Fitting an antibody to the helices of a DUF3813 protein

An arginine stood in the middle of the helical site, met by both the heavy and the light chain of the starting antibody Fv. It belonged to our target, a bacterial DUF3813 domain-containing protein.

Target sequence: MGNQLFQQARESVAYASSVAGGAVQGDKHEAIMKAKNALSSAFVNSTDAERAQLREFQQTIESI

Starting heavy and light chains: VH: EVQLVESGGGLVQPGGSLRLSCAASGYTFSSYGLNWVRQAPGKGLEWVGMIIPSNDITRYNQKFKDRFTISVDKSKNTLYLQMNSLRAEDTAVYYCARDIGLVLPDALDYWGQGTLVTVSS VL: DIQMTQSPSSLSASVGDRVTITCRASKTIYSDLAWYQQKPGKAPKLLIYSASKLQSGVPSRFSGSGSGTDFTLTISSLQPEDFATYYCQQYLSDPVTFGQGTKVEIK

That arginine was R55. Numbering runs sequentially along each chain; antibody residues are marked heavy or light, and all others are the target's. Every structure and outcome here was computed, with nothing measured at the bench. Each mutant was made from, and compared with, the best design so far.

We began with light D94->W, and the predicted effect was negative. In CDR-L3, the aspartate had formed a salt bridge with R51. Tryptophan could not supply that charge, a likely reason why the mutant had no reliable placement.

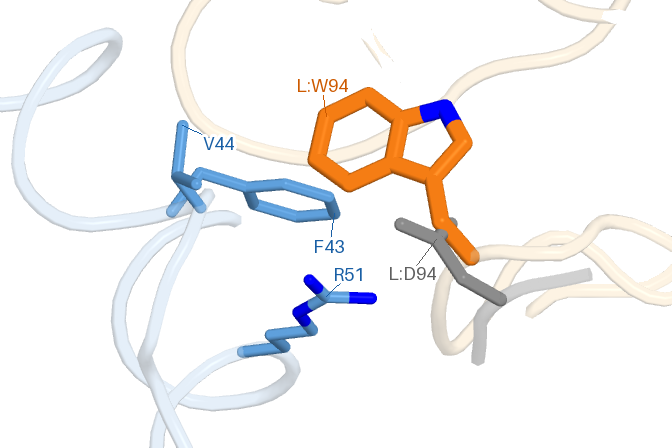
Light D94->W laid onto the earlier pose near F43, V44 and R51, with the old side chain gray, the new one orange and target residues blue. The close-ups each come from a single predicted structure, whose polar contacts are dashed; the discussion ignores those that don't recur across predictions.

Heavy R59->H left predicted binding about the same. This CDR-H2 arginine had rested against F43, close to the like charge of R51. Histidine kept the F43 contact, but easing the repulsion apparently was not enough, and we retained arginine.

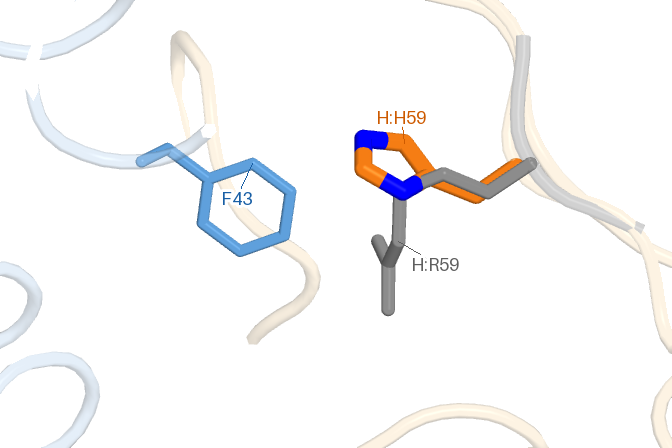
Heavy R59->H beside F43, with the old binder laid onto the new pose.

Heavy L104->Y with light L92->Y made a poorer predicted binder. The heavy leucine, in CDR-H3, had nestled among L39, F43, L54 and Q58, while the light one lay against D48 and R51. The pose became uncertain, and either larger ring might have crowded the site.

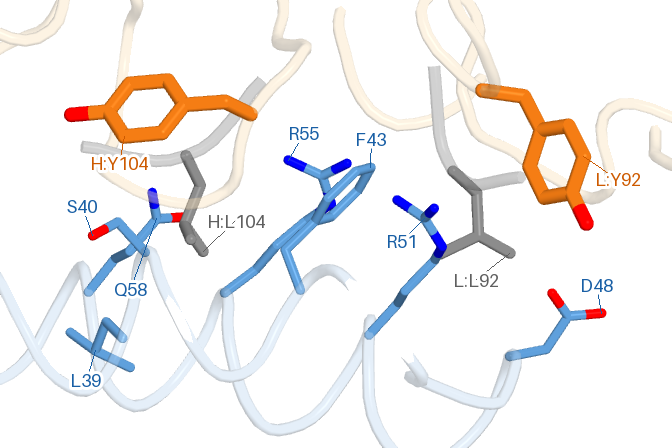
Heavy L104->Y and light L92->Y with L39, F43, D48, R51, R55 and Q58.

With heavy R59->Y and heavy L102->P, the modelled interface improved. Tyrosine kept the F43 contact without a positive charge. In CDR-H3, proline settled against K36, Q58 and E62, which leucine had only grazed, and perhaps stiffened the loop. Neither substitution could be credited alone, and both were carried forward.

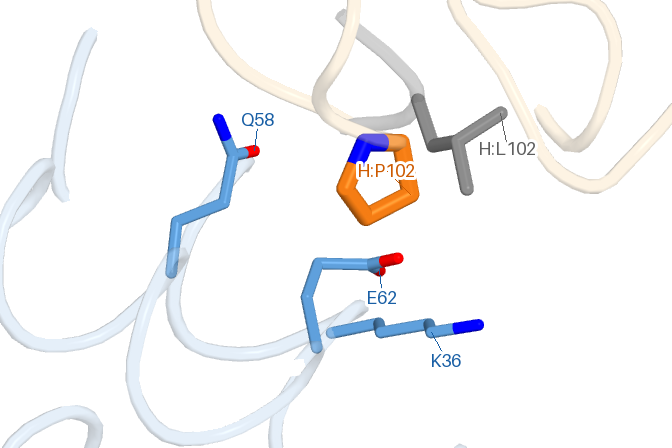
Heavy L102->P with K36, Q58 and E62.

The predicted effect of heavy L104->S with heavy D106->S was strongly negative. These CDR-H3 changes gave up a leucine lodged against F43 and L54 and an aspartate then hydrogen-bonded to Q58. No dependable pose emerged, plausibly because a small polar serine left the greasy patch unfilled.

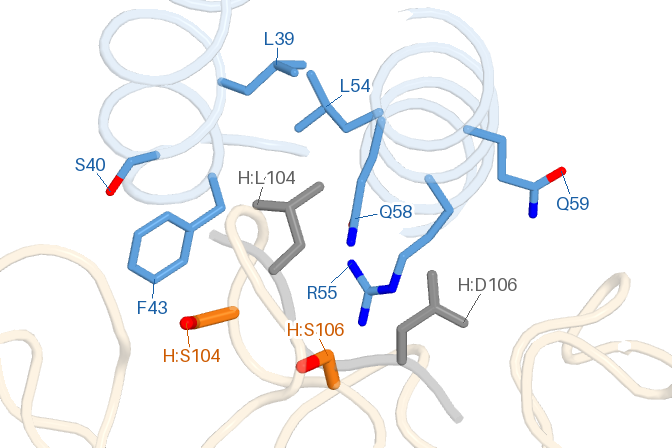
Heavy L104->S and heavy D106->S near L39, F43, L54, R55 and Q58.

Heavy I100->W together with heavy P105->F gave a poorer predicted binder. The CDR-H3 isoleucine had merely brushed E62, but the proline had touched F43 and hydrogen-bonded through its backbone to R55. Added bulk or a looser loop could explain why the docking became doubtful.

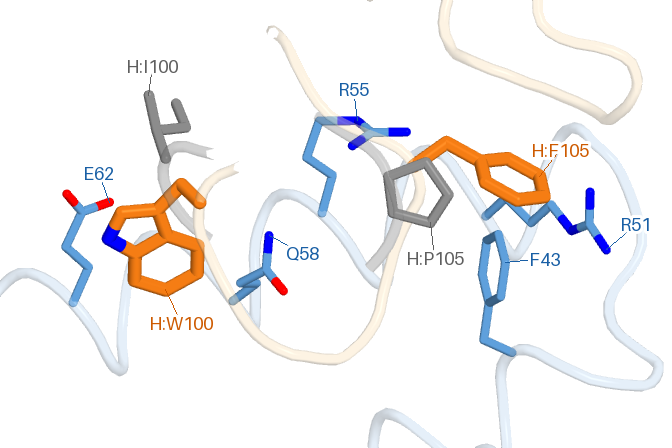
Heavy P105->F and heavy I100->W with F43, R51, R55, Q58 and E62.

Heavy I100->T with light Y91->D made little predicted difference. Threonine stayed on the fringe of E62. In CDR-L3, aspartate kept the backbone hydrogen bond to R55 and traded the tyrosine's packing for a salt bridge, possibly an even exchange. Neither was kept.

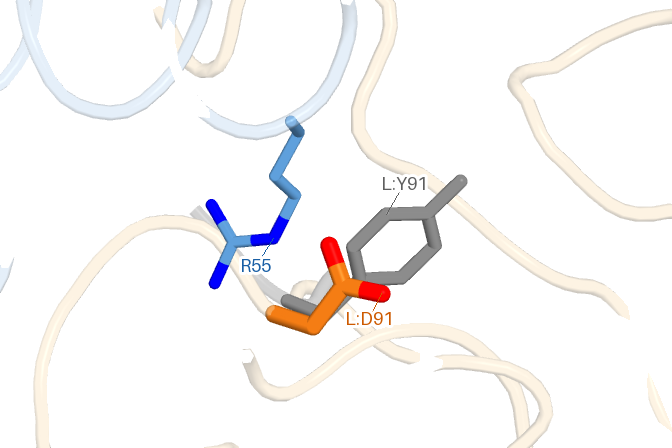
Light Y91->D beside R55.

On combining heavy L104->P with light Y30->F, the modelled interface deteriorated sharply. Proline lacked leucine's reach toward F43 and L54 and could have bent the loop. Phenylalanine removed only a hydroxyl from the CDR-L1 ring lying over A49 and A52. With the pose unresolved, the proline was the likelier suspect.

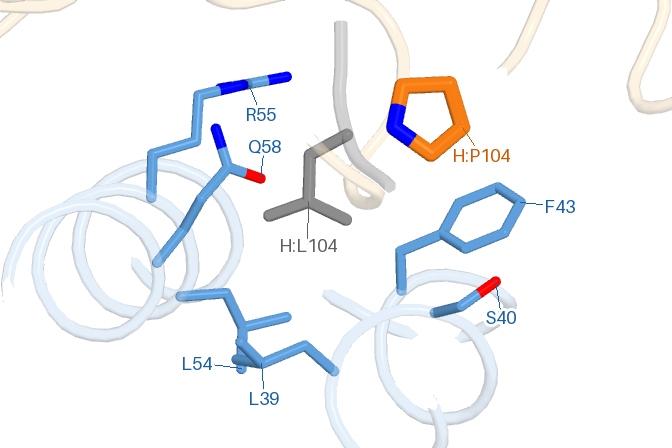
Heavy L104->P among L39, S40, F43, L54, R55 and Q58.

Heavy L104->Y on its own was a much poorer predicted binder. Leucine had fitted against F43, L54, R55 and Q58, whereas the tyrosine mutant found no convincing position. Read alongside serine and proline, this suggested a space suited to a medium-sized, branched hydrophobic side chain.

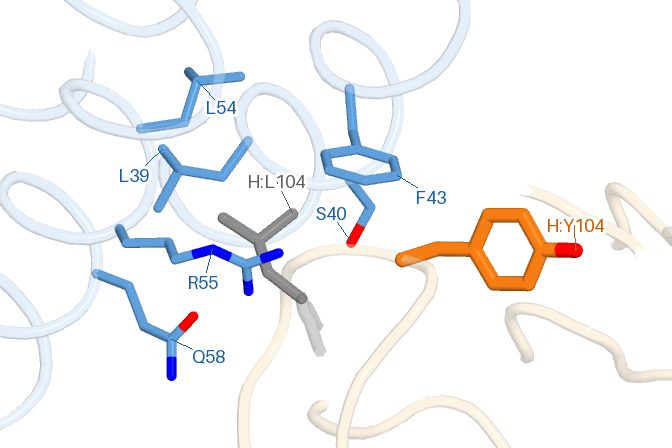
Heavy L104->Y among L39, S40, F43, L54, R55 and Q58.

For heavy G101->K, the predicted effect was strongly positive. This CDR-H3 glycine had scarcely reached Q58. Lysine lay along Q58 and E62 and formed a salt bridge with the glutamate, probably the main gain. Heavy P102 swapped its packing for a backbone hydrogen bond to Q58, and heavy I57 and Y59 picked up V44. We carried the lysine forward.

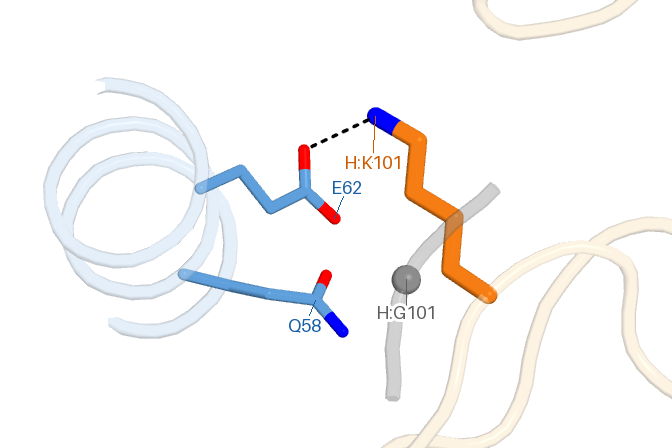
Heavy G101->K with Q58 and E62.

Heavy V103->D with light L92->Y made the modelled interface deteriorate badly. The CDR-H3 valine had sat against K36, L39 and S40, and the light leucine against D48 and R51. The mutant could not be placed reliably; burying a charge beside L39 may have been costly, though the tyrosine could also have contributed.

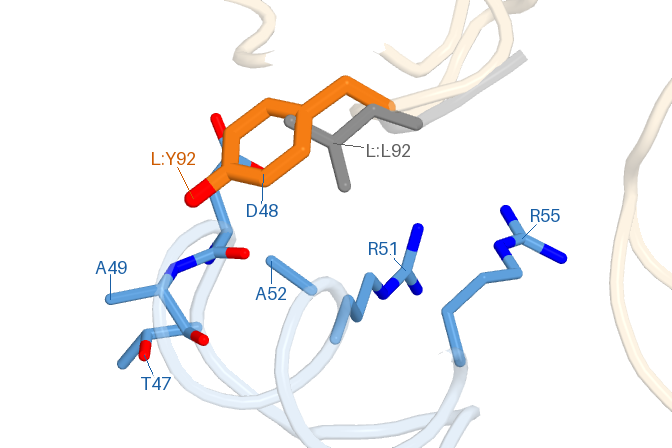
Light L92->Y laid onto the earlier pose near D48, R51, A52 and R55.

Heavy V103->T plus heavy P105->D produced a far poorer predicted binder. Both substitutions brought polar groups to positions that had met hydrophobic residues, L39 for the valine and F43 for the proline. That mismatch might explain the lack of a trustworthy pose.

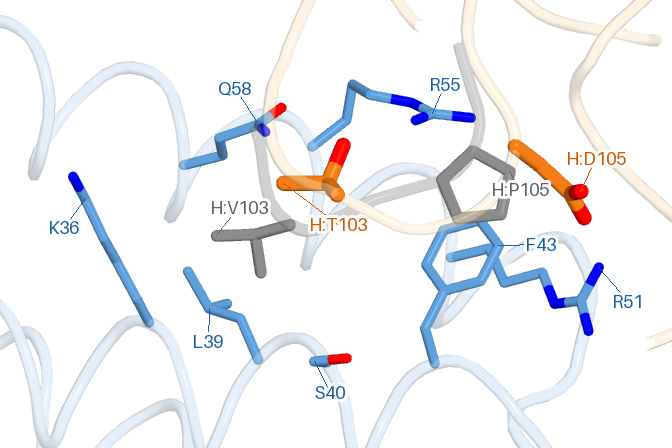
Heavy V103->T and heavy P105->D laid onto the earlier pose near K36, L39, S40, F43 and R55.

Heavy D106->A with light S93->I had a large negative predicted effect. The aspartate was by then only skimming R55 and Q58, and alanine stayed marginal. In CDR-L3, isoleucine replaced serine's hydrogen bond to D48 with nonpolar contact. Leaving that carboxylate without its partner may have hurt, although neither change was isolated.

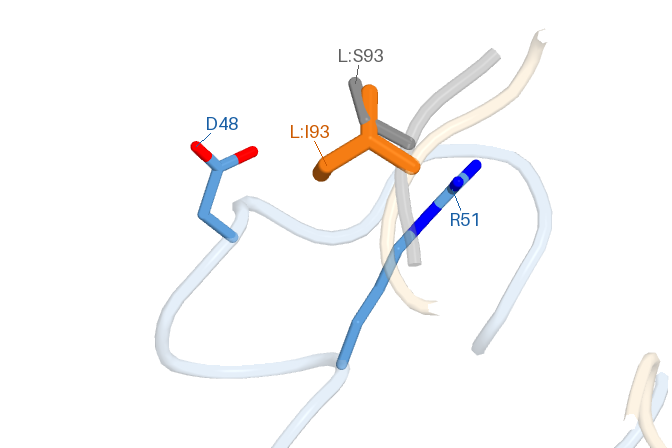
Light S93->I with D48 and R51.

After heavy D106->N and light Y30->W, the modelled interface was about as good as before. Asparagine remained at the edge of R55. Tryptophan still covered A49 and A52 and extended to D48, with no net benefit for the pair, so we kept neither.

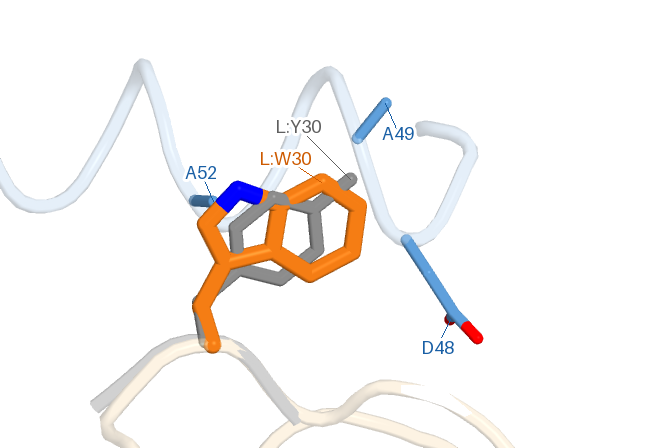
Light Y30->W with D48, A49 and A52.

Heavy I52->N with heavy D99->E yielded a better predicted binder. In CDR-H2, isoleucine had hardly met S40, whereas asparagine's amide hydrogen-bonded to it. That bond offered the readiest explanation, since neither acid at heavy 99, in CDR-H3, held a steady target contact. An indirect contribution remained possible, and both were carried forward.

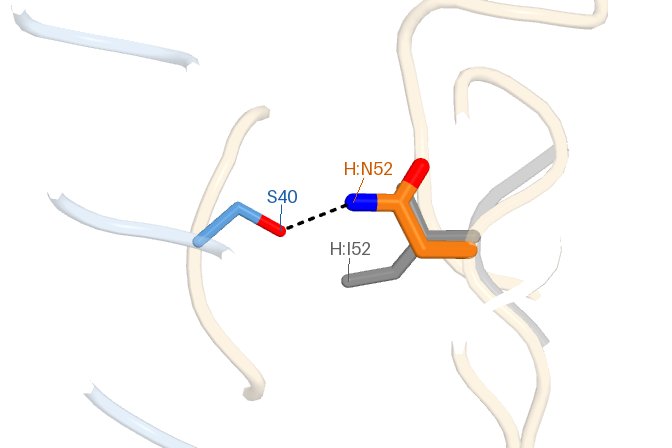
Heavy I52->N beside S40.

With light Y91->W, the modelled interface deteriorated greatly. The backbone hydrogen bond to R55 survived, but tyrosine's packing against it was lost, as was the bond from heavy P102 to Q58. Since the aspartate mutant had fared acceptably without a ring, the trouble was perhaps bulk with no compensating salt bridge.

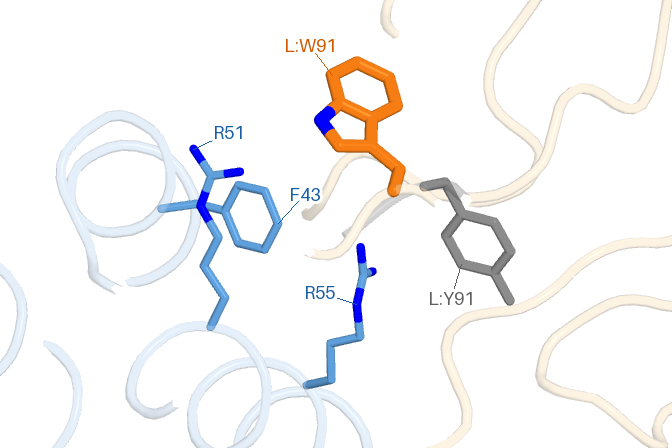
Light Y91->W with F43, R51 and R55.

The best design overall thus carried heavy I52->N, R59->Y, D99->E, G101->K and L102->P, with the light chain unchanged. It was a far better predicted binder than the start, with a confidently modelled interface.

Final heavy and light chains: VH: EVQLVESGGGLVQPGGSLRLSCAASGYTFSSYGLNWVRQAPGKGLEWVGMINPSNDITYYNQKFKDRFTISVDKSKNTLYLQMNSLRAEDTAVYYCAREIKPVLPDALDYWGQGTLVTVSS VL: DIQMTQSPSSLSASVGDRVTITCRASKTIYSDLAWYQQKPGKAPKLLIYSASKLQSGVPSRFSGSGSGTDFTLTISSLQPEDFATYYCQQYLSDPVTFGQGTKVEIK

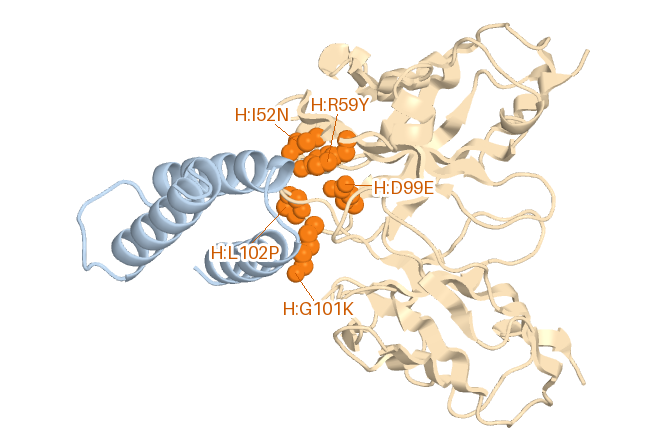
The final complex, with the target pale blue, the binder pale orange and side chains that differ from the start as orange spheres.

So what did this target want? The predictions favored a compact hydrophobic core: leucine at heavy 104 against L39, F43 and L54, flanked by heavy V103 and P105, with heavy Y59 over F43 and V44. Around it they favored matched charges, with heavy K101 facing E62, light D94 facing R51, and light D32 and heavy D106 facing R55, though the latter pairing came and went. The favored design also offered hydrogen bonds to S40 from heavy N52 and N55 and to D48 from light S93, and an aromatic ring at light 30 over A49 and A52. The predictions argued against tyrosine at heavy 104 and tryptophan at light 91 or 94. Less certainly, because the evidence came from paired substitutions, they discouraged polar side chains at heavy 103 to 105, proline at heavy 104, tyrosine at light 92 and a hydrophobic residue at light 93.